The surface covered by this nanobody is built mostly from strands, with help from helix and loop residues, and it mixes hydrophobic side chains with charged ones. It belongs to transcription termination factor Rho from Bacillales, and the sequence shown may be a single domain of that protein.

Target sequence: MNWEDVCQAFPEQWVLIEAVQAHTNEESERILDEIAPLKKFSNSPDAMRAYQKIHRNDPRRELYVLHTSRKEPNIIEKKWVGVRK

Starting nanobody: DVQLVESGGGLVQAGGSLRLSCAASGFTLSGYAIYWGRQAPGKGREWVSGIFGDGGLKAYASSVKGRFTISRDNAKNTLYLQMNNLKPEDTALYYCAKIESPGRKTLYWGQGTQVTVSS

The two are predicted to dock like this:
């Protein structure tokens, strides 16, 4: 699923999603090429608790809590690329 | 090893029905997100329907809502897609896909089963 598919399937809800395939473009935007929705919620605290539970058990999973009212995920990958001389 | 084998495709007249099966091996379907996708000739892949989370969340693309029904038989470790009132635009290679967890960098998917709907 792309983000548009997720928004059509779960309108006006908080979702916990997994990025199954993703890449970062030259502008440091994280582009989600393939998304799997895991759970839906009516409020952000419940979504965040579900995120934290999964993240604690497997921090390598790329998870996001987003509201489907958003047109785009607007995920910015923060890269620390400092050289410390 | 994880394997997904699709079956039940074929040629059907418009308005007809088909039931697709996705037999899973190497993992237990219950508790995993799994979905049906399709690809028409000369088009990109389209998401169709899925069972997500711990199997309680079913979703359908708007183009198939009300016509297609996804279900899962945990005893047979098999995912189903009941397709009713088929239209020529439903013609595609249908495949099932599983989200790999943990470390889910890879989407597992089968080779697909062809559905062709004649007008």

Residues are numbered sequentially along each chain, not by an antibody scheme. Every structure, and the effect of every mutation, is inferred from computer prediction rather than measured. Each variant is made from the best design so far, the baseline, and compared with it.

## Position 55

What happens if we mutate the binder's Gly55 to Asp in CDR2, when the starting design has no reliable placement on the target? The variant ranks higher and becomes the baseline. Asp55 forms a salt bridge with target Lys39, which may help anchor the loop.

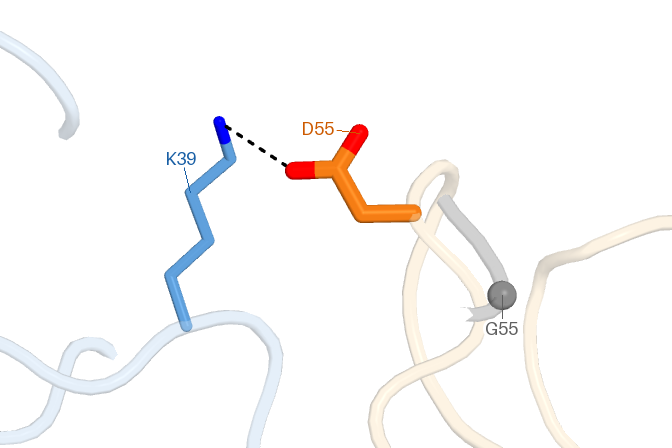
Gly55 to Asp beside target Lys39, with the old residue in gray, the new in orange and the target in blue. Only one of the repeated predictions is pictured each time, with dashes for its possible hydrogen bonds; the text goes by what most predictions agree on, which may be fewer bonds.

## Position 32

The binder's Tyr32, in CDR1, makes no consistent target contact at this stage, so does Tyr32 to His matter? The mutation is predicted to be harmful and is dropped. Histidine finds no regular partner either, so contacts do not explain the result.

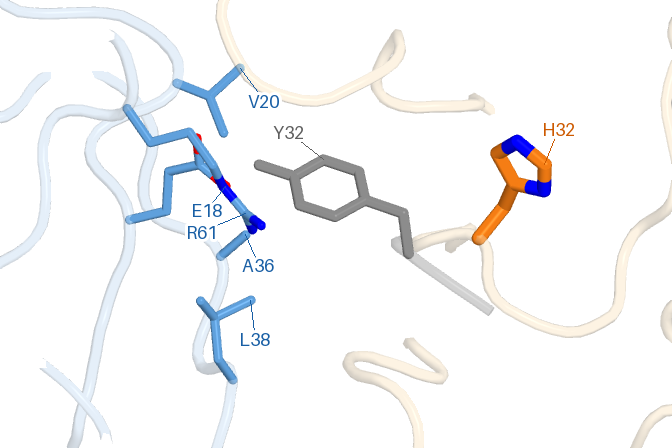
Tyr32 to His, with target Glu18, Val20, Ala36, Leu38 and Arg61.

## Positions 105 and 107

In the binder's CDR3, Lys105 rests on target Val20, pairs with Glu62 and lies near the like charge of Arg30, while binder Leu107 touches target Glu34. What do Lys105 to Arg and Leu107 to Ile do together?

The variant is expected to be a stronger binder, and both mutations are kept. Arg105 trades the lysine's packing and salt bridge for a backbone hydrogen bond to target Gln21, remaining near Arg30. Ile107 lies against target Val20 and Glu34. Either the new bond or the branched side chain's fit could be responsible.

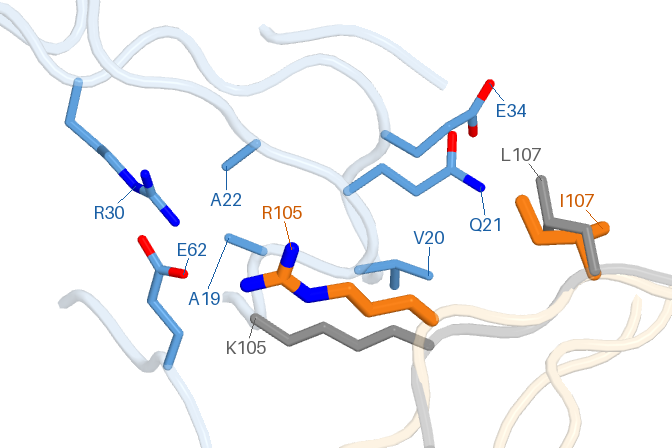
Lys105 to Arg and Leu107 to Ile, with target Val20, Gln21, Arg30, Glu34 and Glu62.

## Position 52

The binder's Phe52, in CDR2, covers target Met1, Ala36 and Pro37. How does Phe52 to Leu fare? It comes out far behind in the prediction and is discarded. The nanobody no longer docks convincingly, suggesting that this nonpolar patch needs a broad, flat ring.

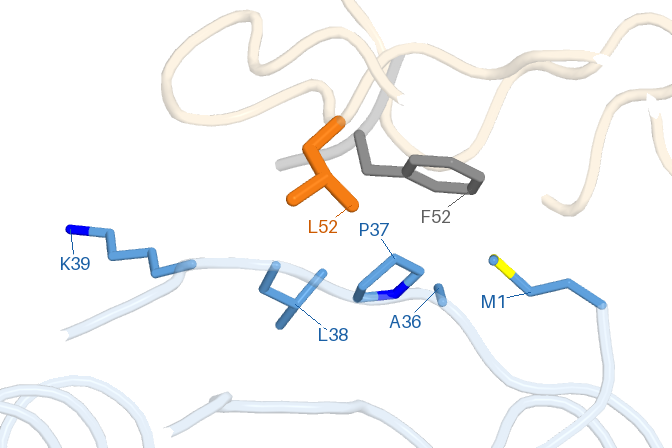
Phe52 to Leu, overlaid on the baseline's pose, with target Met1, Ala36 and Pro37.

## Position 59

What about Ala59 to Leu, where the binder's CDR2 meets target Phe10? This is predicted to be very damaging, so alanine stays. No dependable binding arrangement remains, perhaps because leucine crowds a space suited to a methyl group.

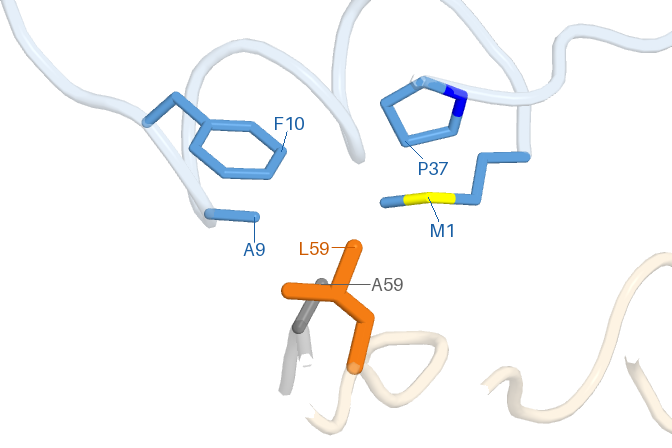
Ala59 to Leu, with target Met1, Ala9, Phe10 and Pro37.

## Position 57

In the same binder loop, Leu57 nestles against target Phe10, Lys39 and Lys40. What follows from Leu57 to Asn? The variant ranks far lower and is set aside. Its placement becomes uncertain, probably because a polar amide poorly matches the phenyl ring and the lysines' hydrocarbon stems.

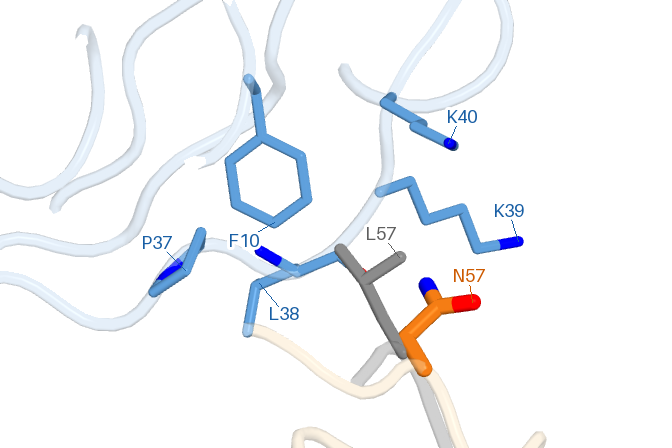
Leu57 to Asn, overlaid on the baseline's pose, with target Phe10, Lys39 and Lys40.

## Position 102

The binder's Pro102, in CDR3, leans on target Arg61. Which way does Pro102 to Tyr go? It comes out behind in the prediction, and proline stays.

Tyrosine only grazes target Asp58 and Arg60. Binder Arg105 gains contact with target Val20 and a hydrogen bond to the Arg60 backbone, but loses its bond to Gln21. Binder Tyr32, which in this baseline bonds to target Glu18 and touches Leu38, loses both. Proline's rigidity may hold these loops in place.

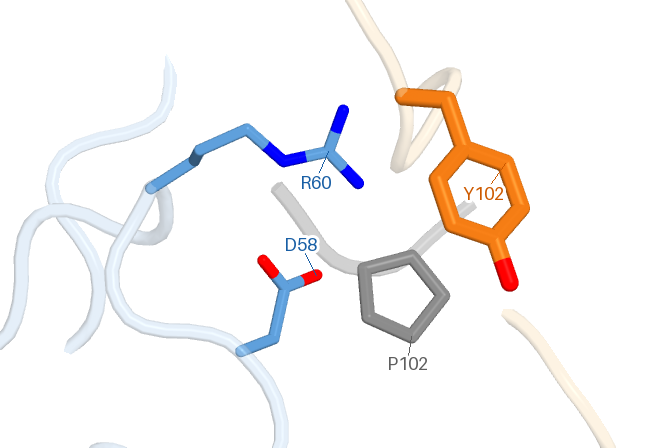
Pro102 to Tyr, with the old binder overlaid on the new pose, near target Asp58 and Arg60.

## Position 35

The binder's Tyr35, in CDR1, just brushes target Glu34. What would you expect from Tyr35 to Arg? The variant is expected to be a weaker binder and is not kept. Arginine forms a salt bridge with target Glu34, but binder Tyr32 lets go of target Glu18 and Leu38, and binder Arg105 of target Gln21. The new charge pair apparently cannot repay those losses.

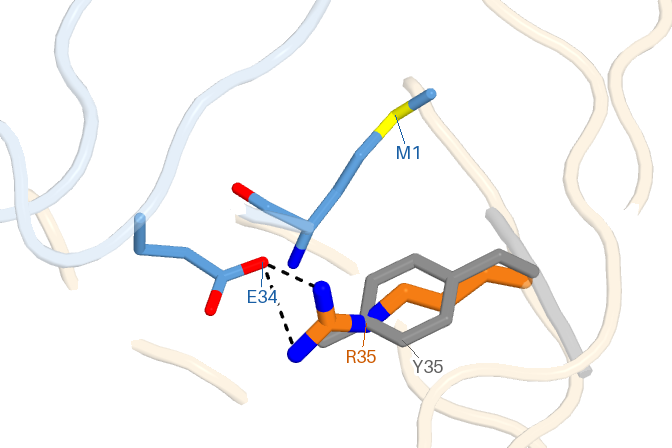
Tyr35 to Arg, with target Met1 and Glu34.

## Position 102 again

How does Pro102 to His do, replacing the binder's proline against target Arg61? It ranks lower, leaving the baseline unchanged. Histidine makes only glancing contact with target Asp58 and Arg61, and binder Tyr32 and Arg105 suffer the same losses as with tyrosine here. Loop shape is again a plausible cause.

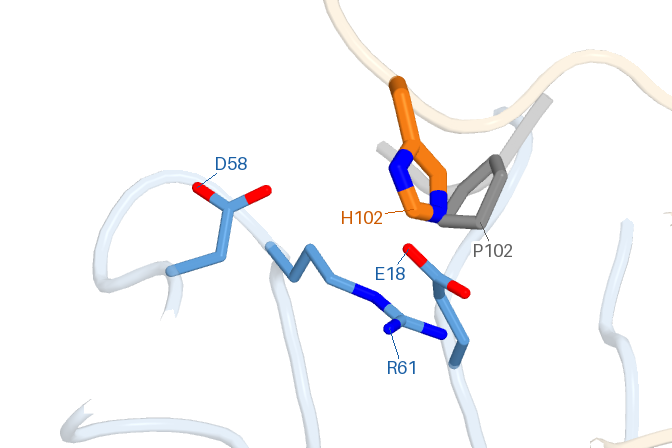
Pro102 to His, with target Glu18, Asp58 and Arg61.

## Position 52 again

What if we mutate Phe52 to Tyr, adding a hydroxyl to the binder's ring over target Met1, Ala36 and Pro37? The mutation is predicted to be advantageous and joins the baseline. Tyrosine covers the same residues, consistent with a preference for an aromatic ring, though the contacts do not reveal what the hydroxyl adds.

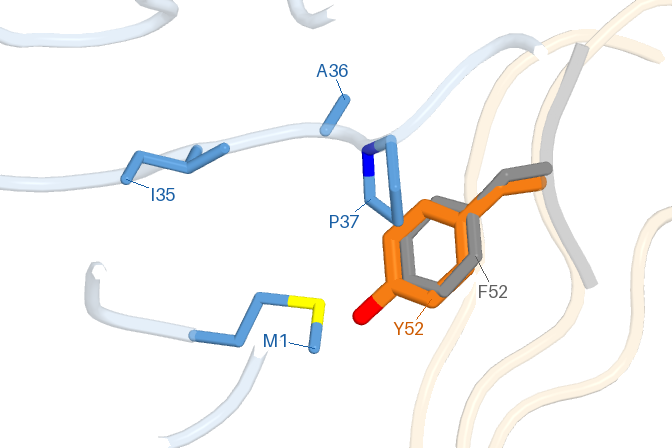
Phe52 to Tyr, with target Met1, Ile35, Ala36 and Pro37.

## Positions 101 and 102

In the binder's CDR3, Ser101 has no regular target partner, and Pro102 now only skims target Glu18 and Arg61. What comes of Ser101 to Thr with Pro102 to Arg? The pair is predicted to be harmful, and neither is retained.

Thr101 meets target Glu18 and binder Arg105 bonds to the backbone of target Ala19, but the new Arg102 holds nothing consistently. Binder Tyr32 loses target Glu18, Ala36 and Leu38. Removing proline may contribute, although the two effects cannot be separated.

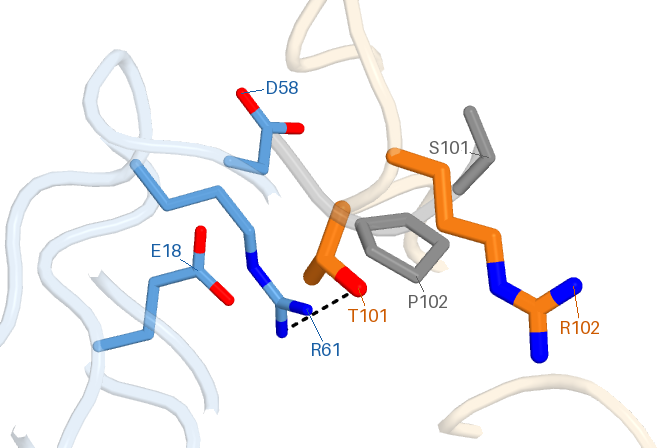
Ser101 to Thr and Pro102 to Arg, with target Glu18, Asp58 and Arg61.

## Position 34

Does Ile34 to Thr matter, at a binder CDR1 position without lasting target contact? The variant comes out behind in the prediction and is dropped. Threonine makes no lasting contact either, yet binder Tyr32 disengages from target Glu18, Ala36 and Leu38. Isoleucine may support the loop from within.

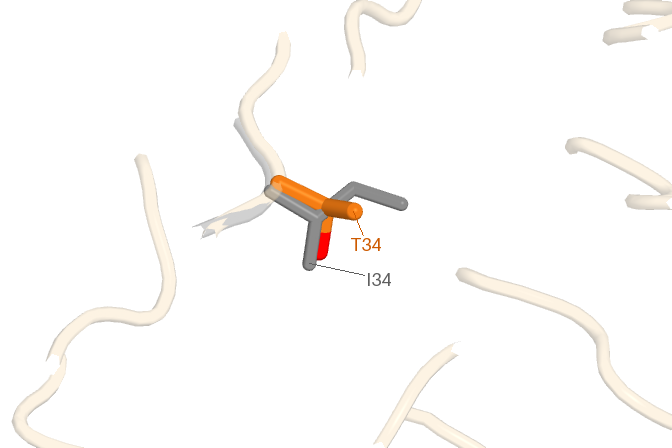
Ile34 to Thr, with no target residue near enough to draw.

## Position 99

The binder's Ile99, in CDR3, sits against target Val20. What does Ile99 to Val, one carbon smaller, do? The variant is expected to be a much weaker binder, so isoleucine stays. Valine still reaches target Val20, now joined by binder Ile107, but binder Tyr32 loses target Glu18, Ala36 and Leu38. Perhaps the nanobody shifts to fill the gap.

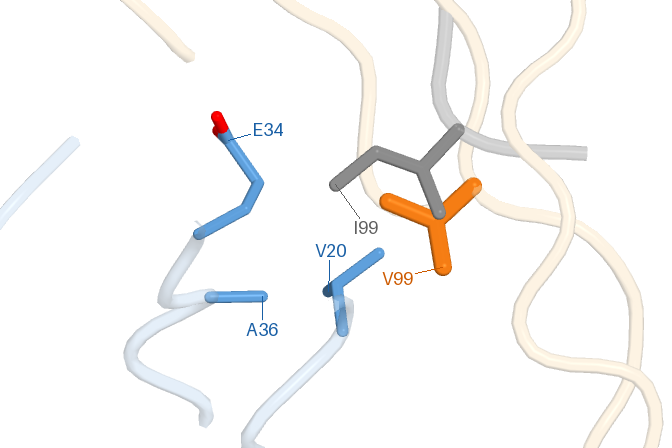
Ile99 to Val, with target Val20, Glu34 and Ala36.

## Positions 58 and 101

The binder's Lys58, in CDR2, scarcely reaches target Phe10, and binder Ser101 has no consistent partner. Where does Lys58 to Ile with Ser101 to Thr land? It ranks lower, and both are discarded. Contacts at these positions are unchanged, while binder Tyr32 again loses target Glu18, Ala36 and Leu38. The effect seems indirect and cannot be assigned to either mutation.

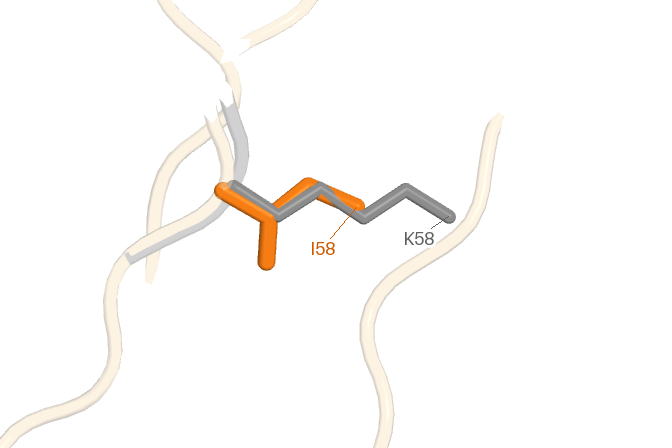
Lys58 to Ile, with no target residue close enough to show.

## Position 35 again

The binder's Tyr35 now rests against target Glu34. How does Tyr35 to His turn out? It is predicted to be very harmful, and tyrosine stays. The nanobody has no clear placement afterward. With arginine also behind, tyrosine's large ring may matter more here than charge pairing.

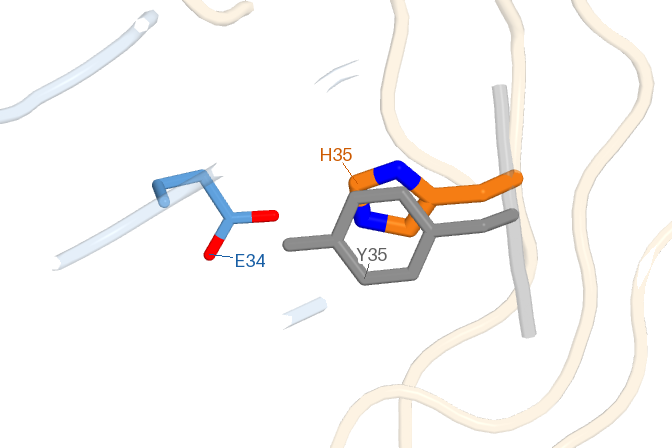
Tyr35 to His, beside target Glu34.

## Position 30

What about Ser30 to Gly, where the binder's CDR1 has no persistent target contact? The mutation is predicted to be tolerated, ranking about level with the baseline, and is not carried forward. Glycine is likewise unengaged, so the serine side chain probably contributes little.

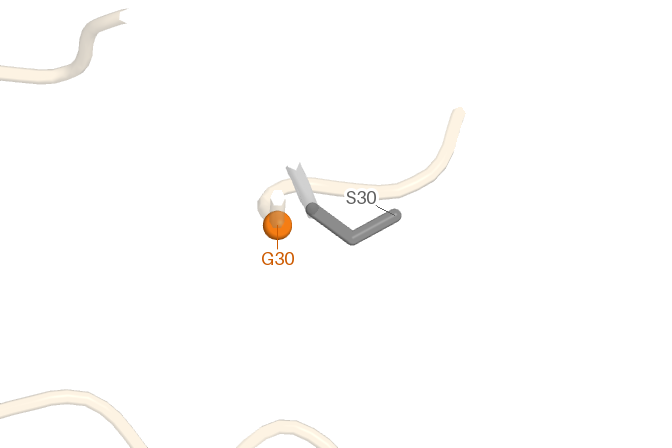
Ser30 to Gly, with no target residue within drawing range.

## Position 32 again

The binder's Tyr32 now hydrogen-bonds to target Glu18 and lies across Glu18, Ala36 and Leu38. What is the effect of Tyr32 to Asp? The variant ranks far lower and is dropped. Aspartate keeps none of these contacts, and moving binder Arg105 away from target Arg30 does not compensate. Like histidine, aspartate may lack the reach, and target Glu18 may also repel it.

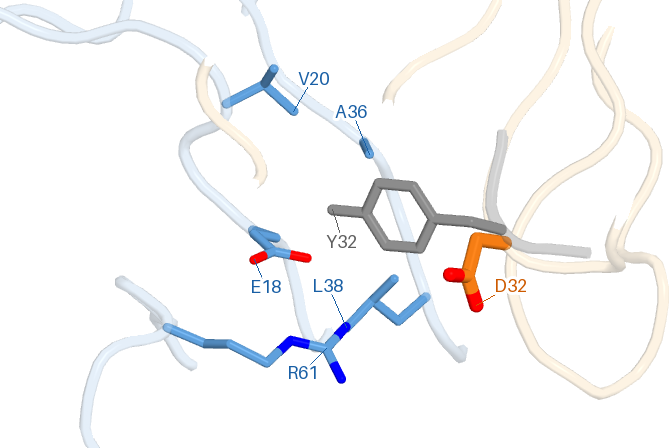
Tyr32 to Asp, with target Glu18, Val20, Ala36, Leu38 and Arg61.

## What this target wants

The best design carries Phe52 to Tyr, Gly55 to Asp, Lys105 to Arg and Leu107 to Ile. It ranks far higher than the start, with moderate confidence in its predicted interface.

Final nanobody: DVQLVESGGGLVQAGGSLRLSCAASGFTLSGYAIYWGRQAPGKGREWVSGIYGDDGLKAYASSVKGRFTISRDNAKNTLYLQMNNLKPEDTALYYCAKIESPGRRTIYWGQGTQVTVSS

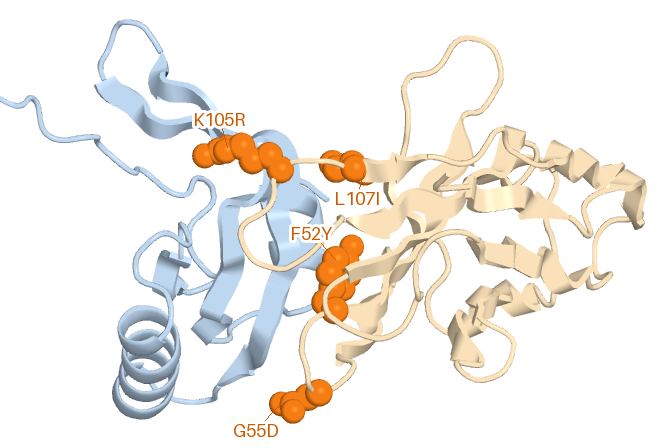
The final complex, with the target in pale blue, the binder in pale orange and the mutated side chains as orange spheres.

In the binder's CDR2, the predictions favor an aromatic ring at 52, preferably tyrosine, over target Met1, Ala36 and Pro37, and an acid at 55 facing target Lys39. Around target Phe10, they favor a hydrophobic side chain at 57 and a small one at 59. In CDR1, they prefer tyrosine both at 32, against target Glu18, Ala36 and Leu38, and at 35, against target Glu34.

In CDR3, they favor Ile99 on target Val20, proline at 102, and Arg105 with Ile107 near target Gln21, a pair tested only together. The binder's Trp47 (on target Met1, Asp5 and Ala9), Ser62 (bonded to target Gln8) and Gly103 (bonded to target Glu18) complete the interface, but their preferences are untested.

The predictions argue against shrinking the binder's fitted hydrophobic side chains, enlarging Ala59, or making Ile34 polar. They also disfavor new contacts, even a salt bridge, that come at the expense of binder Tyr32's hold on the target.